# Fitting a minibinder to a bacterial PTS EIIA domain

This site poses a problem of mixed chemistry. Leucine, valine and alanine side chains lie among arginines, acidic residues and small polar groups, so a partner has to cover nonpolar surface while accommodating the charges around it. The target is a bacterial PTS EIIA type-2 domain-containing protein, and the starting design is a helical minibinder of 88 residues.

Target sequence: MQISNLLSTETIVLSLKHSDKEGIIEELLDLAVKTGKVKDRKKALKALLDREDLGSTGLESGLAIPHARTNAVNGVALALGISKTGIDFQSADGKPSHLFFLLLAAENETSVNVQVLALIARMNLSSEFRSKMVSVDSAESALEIVRAMEG

Starting binder: QKFFFSFSDDFFDADDILLVLMYLYKNLSDEEKKYFKRFLEDLEKALEKDLSDEEVIEVLKEFAEKVLKRFNFNDERFRKKVKKYFKV

The predicted pose of the binder on its target:
């Protein structure tokens, strides 16, 4: 799986503006809308917030993966946000989240959805990946790091 | 027993199985983390096939069972954390 093909410089932001969970999810969703795959932003936002209410998608080592399956999107849409200072996303380890992958998948895209989640999880096991992504100085450089480490 | 059954019945949203397993990652030793990485690589390879939703569910069940057996997650503290995370 090559998740770099799901990203572009338009769907990557280096400095998230919001500091609250719902604001972060809205900001990332607006990046994902730029893919042209989100048919119904309001329905997509509801699906993301409903999923987040079941349990935080803030994970170990500064990673958060807000995600939902919903017919509000065609195929699979991915966005990437970075916060160098970190955001309280109620993560499992109680620490700030720095790297955010927002994932939307149509309900019939179970295999691709799981493949994307597994790949993101594997890349984030690397301390090199984590430090490079938080230190990146452009959306293009962030995309190059993903390309180099997704294989 | 009930936690393992919950993986097969309550947590069987494919998206959430991986997040539960990522939650376990912080409790792993450095050697165990290497083993977990290999499990993820094996999962990625198994999913490269053209699978139905039911087949993906079966791949995820097998993956979860291998992880739970390898790392012996019968600890009550772990079960409590998983229940709290998934509100079950």
């Amino acid at each position: 799986m090559q998740i770099s093909n799901l990203l572009s410089t338009e769907t990557i932001v280096l400095s998230l503006k919001h500091s609250d969970k719902e604001g972060i999810i809205e900001e990332l969703l607006d990046l994902a809308v730029k893919t042209g795959k989100v048919k119904d932003r309001k329905k997509a936002l509801k699906a993301l917030l409903d999923r987040e209410d079941l349990g935080s998608t803030g994970l170990e080592s500064g990673l958060a993966i807000p995600h939902a399956r919903t017919n509000a999107v065609n195929g699979v849409a991915l966005a990437l946000g970075i916060s160098k200072t970190g955001i309280d996303f109620q993560s499992a380890d109680g620490k700030p989240s720095h790297l955010f992958f927002l994932l939307l998948a149509a309900e019939n895209e179970t295999s691709v959805n799981v493949q994307v989640l597994a790949l993101i999880a594997r890349m984030n096991l690397s301390s090199e990946f984590r430090s490079k992504m938080v230190s990146v100085d452009s959306a293009e450089s962030a995309l190059e790091i993903v390309r180099a480490m997704e294989g | 027993q009930k936690f393992f059954f919950s993986f097969s019945d309550d947590f069987f949203d494919a998206d959430d199985i991986l997040l539960v397993l990522m939650y376990l990652y912080k409790n792993l030793s450095d050697e165990e983390k290497k083993y977990f990485k290999r499990f993820l690589e094996d999962l990625e390879k198994a999913l490269e096939k053209d699978l139905s939703d039911e087949e993906v569910i079966e791949v995820l069940k097998e993956f979860a069972e291998k992880v739970l057996k390898r790392f012996n997650f019968n600890d009550e503290r772990f079960r409590k954390k998983v229940k709290k995370y998934f509100k079950v």

All structures and effects on binding described here are computed, not measured. Each round makes one or more substitutions in the incumbent, the best binder so far.

## Round 1

What do D15E, in helix 1, and K26I, in the following loop, do together?

Result: The pair is predicted to be beneficial and becomes part of the incumbent. Glu15 keeps the aspartate's salt bridge to target Arg69 and hydrogen bond to Asn113, while its longer side chain adds packing against Asn113, Val114 and Leu117. Ile26 meets target Glu60, as the lysine did, and also reaches Ala92 and Asp93. Either substitution could account for the gain.

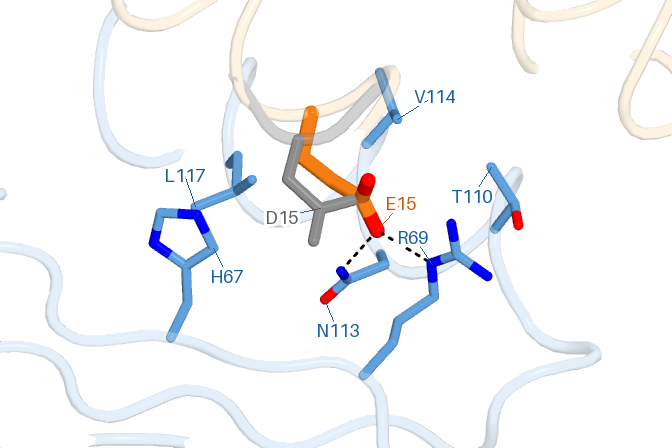
D15E, with the old side chain in gray, the new one in orange, and target residues including Arg69, Asn113, Val114 and Leu117 in blue. These views use one predicted model apiece and draw its polar contacts as dashes; only those that persist from model to model count as bonds in the text.

## Round 2

How does the incumbent respond to E48M and K49P, where helix 2 runs into a loop?

Result: The predicted effect is neutral, and neither is kept. Glu48 and Lys49 only graze target Gln115 and Ser111, respectively. New backbone hydrogen bonds link binder Met48 to target Ser111 and binder Glu44 to target Gln115, but bring no evident net advantage.

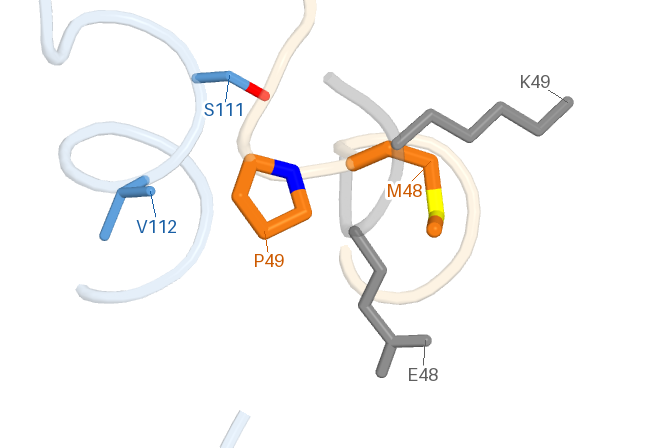
E48M and K49P near target Ser111 and Val112, with the old binder laid onto the new pose.

## Round 3

What follows from E15R in helix 1?

Result: This substitution is predicted to be strongly deleterious, so Glu15 stays. The variant cannot be placed reliably on the target. Charge reversal is the likely cause, since a positive side chain replaces the carboxylate that pairs with target Arg69.

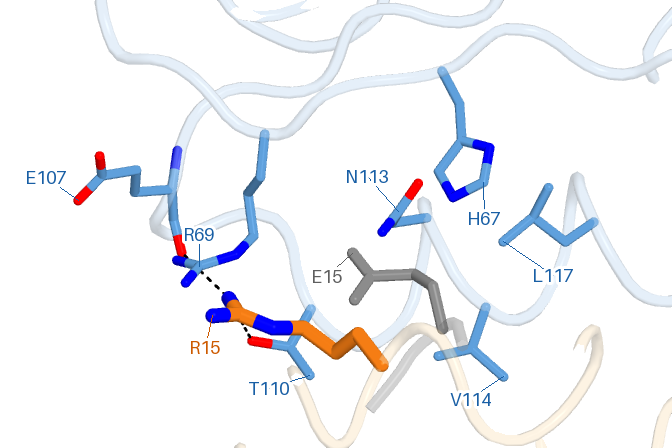
E15R, shown with target residues including His67, Arg69 and Asn113.

## Round 4

What does I26N do in the loop after helix 1?

Result: It is predicted to be neutral, and Ile26 remains. Asn26 still touches target Glu60 but loses Ala92 and Asp93, while binder Glu15 loses its packing against target Val114. The isoleucine's extra contacts therefore seem dispensable. This hints that D15E matters more in round 1, although removing the lysine could also contribute.

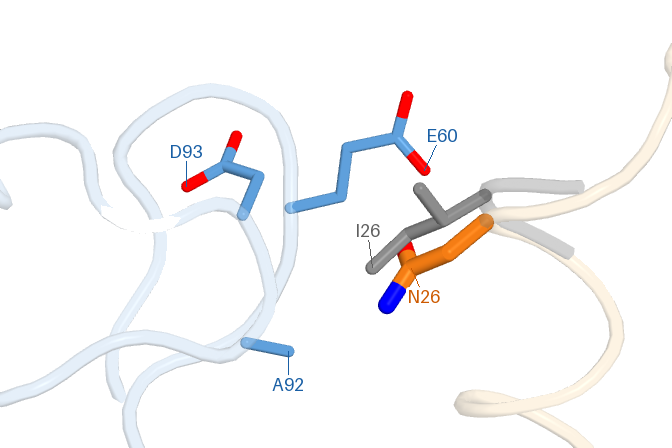
I26N beside target Glu60, Ala92 and Asp93.

## Round 5

How do D13I, in the loop before helix 1, and E44H, in helix 2, affect the design?

Result: Together they are predicted to be strongly deleterious, and both are discarded. Ile13 gives up the salt bridge to target Arg69. His44 still rests against target Arg122, but without the glutamate's salt bridge or its packing against Ala118 and Leu119. Binder Glu15 also loses its hydrogen bond to target Asn113 and contact with Leu117. Depriving the arginines of acidic partners plausibly explains the drop, though the blame cannot be apportioned.

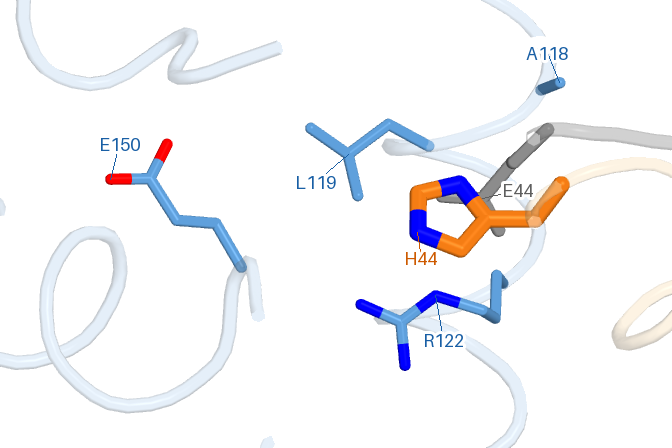
E44H with target Ala118, Leu119, Arg122 and Glu150.

## Round 6

What is the effect of K49Q, just past helix 2?

Result: The prediction is neutral, leaving the incumbent unchanged. Lys49 only brushes target Ser111, and Gln49 makes no consistent contact, so the positive charge appears to matter little here.

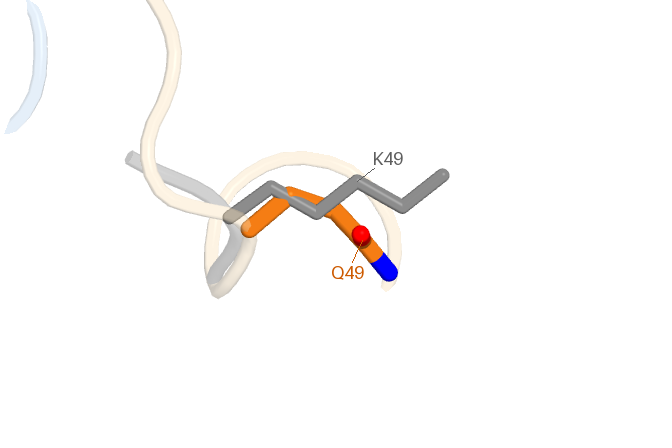
K49Q, with no target residue near enough to draw.

## Round 7

How does the design fare with L43G in helix 2?

Result: L43G is predicted to be strongly deleterious and is rejected. No dependable binding mode emerges, although Leu43 makes only glancing contact with target Ala118. That contact hardly explains the loss. More likely, glycine destabilizes the helix or leaves a cavity within the binder.

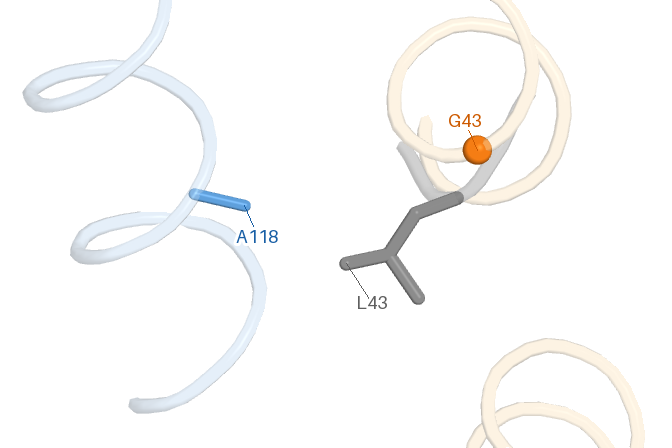
L43G near target Ala118.

## Round 8

What happens when L18F puts an aromatic ring on helix 1?

Result: The substitution is predicted to be beneficial and is carried forward. Phe18 preserves the leucine's contacts with target Leu117 and Ala118 and extends to Ala121. Small alanine side chains probably leave room for the ring to cover more of this nonpolar helix face.

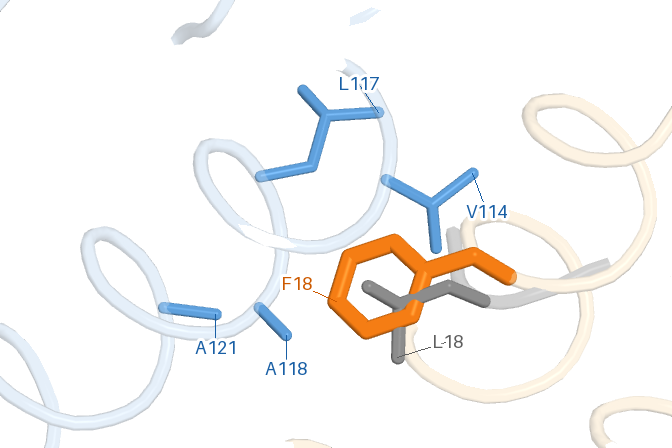
L18F with target Val114, Leu117, Ala118 and Ala121.

## Round 9

What comes of pairing the loop substitutions N27G and L51Y?

Result: The combination is predicted to be beneficial, giving a new incumbent. Direct contacts do not explain why: position 27 has no lasting contact before or after, and Tyr51, like the leucine, just skims target Ser111.

Elsewhere, binder Asp53 gains a salt bridge to target Arg69, binder Lys49 a backbone hydrogen bond to target Ser111, and binder Leu19 contact with target Thr57. Some packing against target Asn113 and Thr110 is lost. The altered loops may let the binder settle differently.

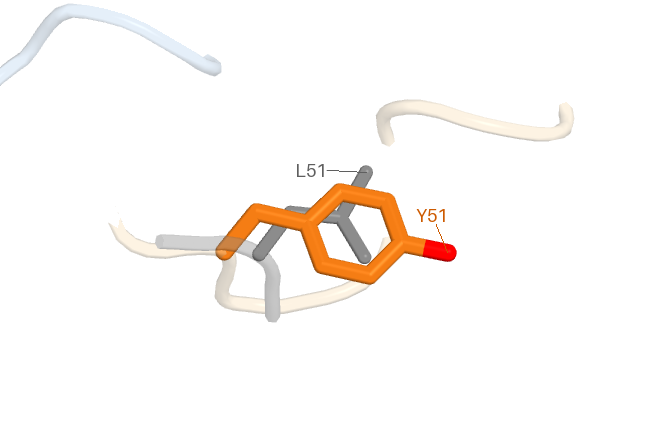
L51Y, with no target residue within drawing distance.

## Round 10

What does A46K in helix 2 do?

Result: Its effect is predicted to be neutral, so Ala46 stays. Neither side chain steadily engages the target, which may be why the added charge is tolerated. Binder Asp53 regains packing against target Thr110 without apparent benefit.

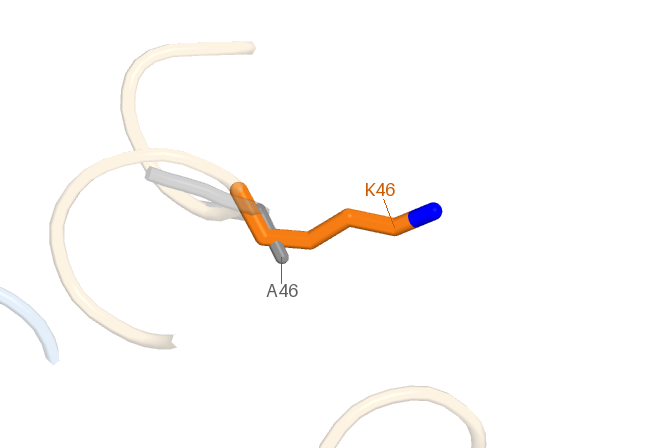
A46K, with no target residue close enough to appear.

## Round 11

How do E41P in helix 2 and L60F in helix 3 play out?

Result: The pair is predicted to be strongly deleterious and is dropped. In the incumbent, Glu41 lies against target Arg122 and Leu60 against target Val114, but the variant's placement is uncertain. Proline may disrupt helix 2, phenylalanine may crowd its neighbors, or both.

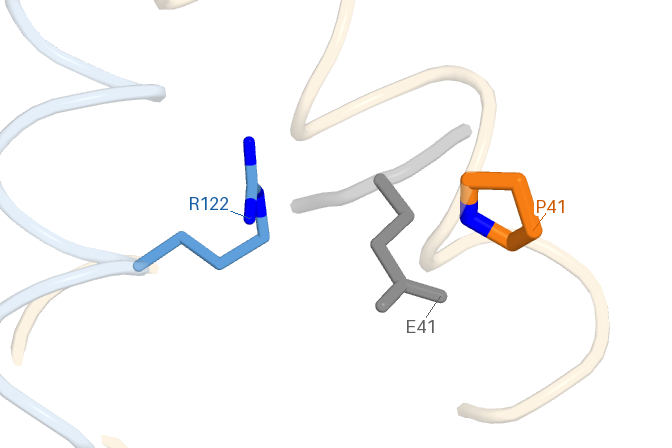
E41P near target Arg122, with the variant laid onto the earlier design's pose.

## Round 12

What is the consequence of D50N, in the loop between helices 2 and 3?

Result: D50N is predicted to be neutral and is not adopted. Neither acid nor amide holds a contact with the target, suggesting that this charge is unimportant to the interface. Packing between binder Asp53 and target Thr110 again returns to little effect.

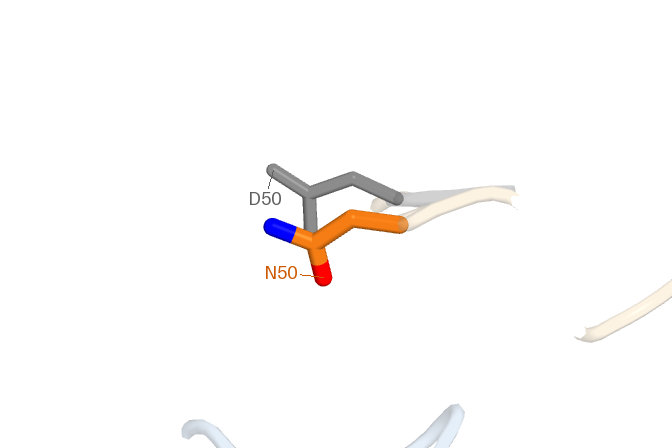
D50N, with no target residue near enough to show.

## Round 13

What do M22K in helix 1 and K37L in helix 2 do jointly?

Result: The prediction is strongly deleterious, and the incumbent stands. Met22 ordinarily sits against target Leu59 and Ala121, and binder Lys37 along target Arg122 and Leu125. The variant yields no trustworthy complex. Burying a lysine's charge in the methionine's nonpolar surroundings is a plausible cause, but K37L may share responsibility.

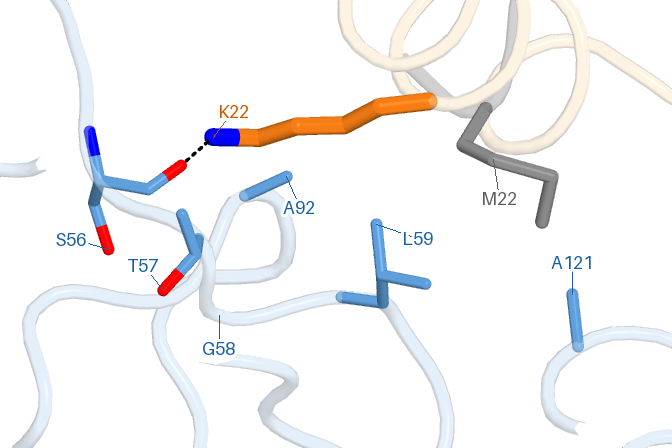
M22K among target residues including Thr57, Leu59, Ala92 and Ala121.

## Round 14

What happens with E44F and E48Y, both in helix 2?

Result: These substitutions are predicted to be strongly deleterious, and neither is retained. The modelled binder finds no well-defined position. Glu48 is marginal to the interface, whereas Glu44 forms a salt bridge with target Arg122 and lies against Ala118 and Leu119. Loss of that salt bridge would fit both this round and round 5, although position 44 is not changed alone in either.

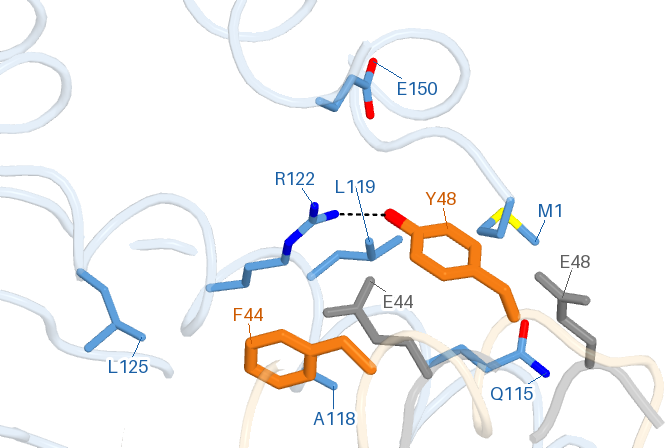
E44F and E48Y with target residues including Gln115, Ala118, Leu119 and Arg122.

## Round 15

How does the design respond to Y25T in helix 1 and D53E in helix 3?

Result: The pair is predicted to be beneficial, and both enter the incumbent. Binder Glu53 maintains the salt bridge to target Arg69 and exchanges a hydrogen bond to Thr110 for packing. Thr25 gives up most of the tyrosine's contact with target Glu60 and its packing against Leu125.

Meanwhile, binder Gly27 gains a backbone hydrogen bond to target Glu60, and binder Lys33 and Leu40 reach target Leu125 and Ala118, respectively. Binder Leu47 loses its backbone hydrogen bond to target Ser111. The smaller threonine may let its neighbors approach, but neither substitution can be credited alone.

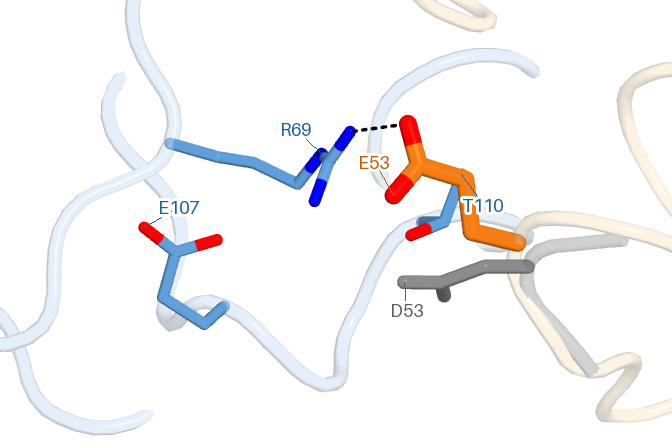
D53E beside target Arg69, Glu107 and Thr110.

## Round 16

What do Y85N in helix 4 and the adjacent F86Y do?

Result: They are predicted to be neutral together and are not carried forward. Asn85 loses the tyrosine's hydrogen bond to the backbone of target Ala92. Tyr86 gains a hydrogen bond to target Arg51 and lies against Leu54 and Gly55, and further packing appears at target Asp93 and Leu125. Gains and losses may roughly cancel.

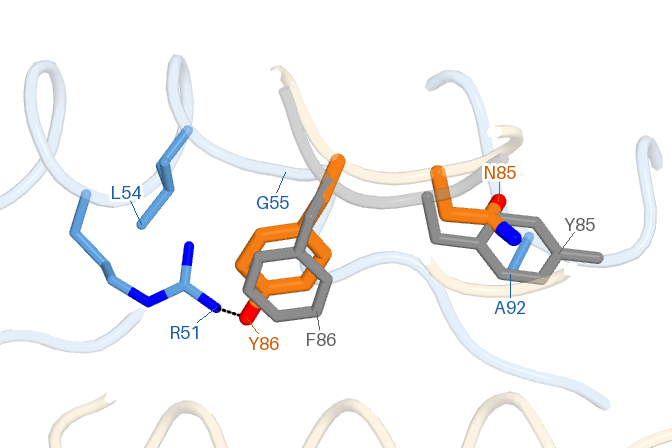
Y85N and F86Y with target Arg51, Leu54, Gly55 and Ala92.

## Round 17

What follows when L19H in helix 1 accompanies L60F in helix 3?

Result: This combination is predicted to be strongly deleterious and is set aside. His19 still meets target Thr57, Leu59 and His67, and Phe60 still meets target Val114. However, binder Gly27 loses its hydrogen bond to target Glu60, and binder Lys33 and Val56 lose target Leu125 and Val114, respectively. Histidine may be too polar for the leucine's place, or the larger Phe60 may shift the binder. L60F also features in round 11, which makes it suspect without isolating it.

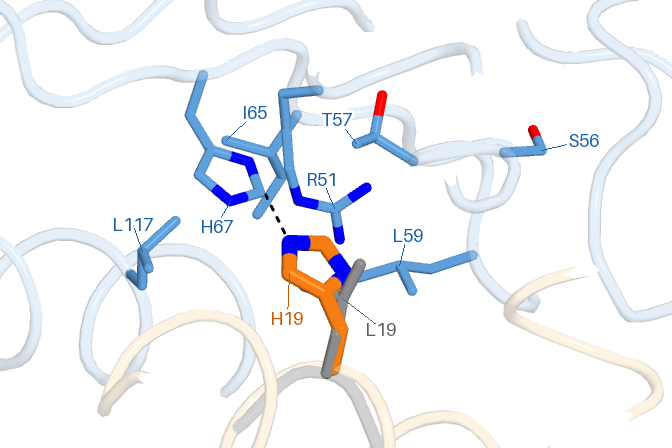
L19H with target residues including Thr57, Leu59 and His67.

## The best design and what the target wants

The incumbent from round 15 is the best overall, and its predicted binding is far better than that of the starting design. It carries D15E, L18F, Y25T, K26I, N27G, L51Y and D53E, and its interface is modelled with confidence.

Final binder: QKFFFSFSDDFFDAEDIFLVLMYLTIGLSDEEKKYFKRFLEDLEKALEKDYSEEEVIEVLKEFAEKVLKRFNFNDERFRKKVKKYFKV

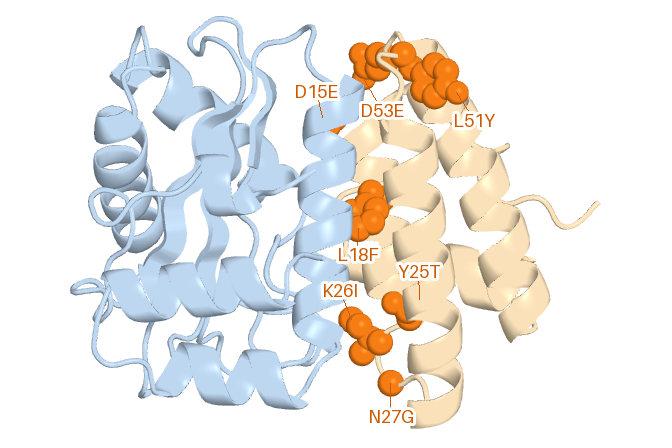
The whole final complex, with the target in pale blue, the binder in pale orange, and side chains that differ from the start as orange spheres.

The predictions favor a nonpolar center flanked by acids that meet the target's arginines. In the center, binder Phe18, Leu40, Leu47, Val56 and Leu60 cover the target helix bearing Val114, Leu117, Ala118 and Ala121, while binder Leu19 and Met22 cover target Leu59. Phenylalanine over leucine at position 18 is the one gain traced to a single substitution.

Around this center, binder Glu15 and Glu53 pair with target Arg69, binder Glu44 with target Arg122, and binder Asp16 with target Arg51. The case for an acid is clearest at position 15, while at position 44 it rests on paired substitutions. Binder positions 26, 46, 49 and 50 tolerate the polar alternatives tried.

The predictions argue against a positive charge at binder position 15 and against glycine at position 43, where leucine probably supports the fold. Less certainly, because the substitutions come in pairs, they disfavor removing the acids at 13 and 44, placing polar or charged side chains at 19 and 22, putting proline at 41, and enlarging Leu60 to phenylalanine.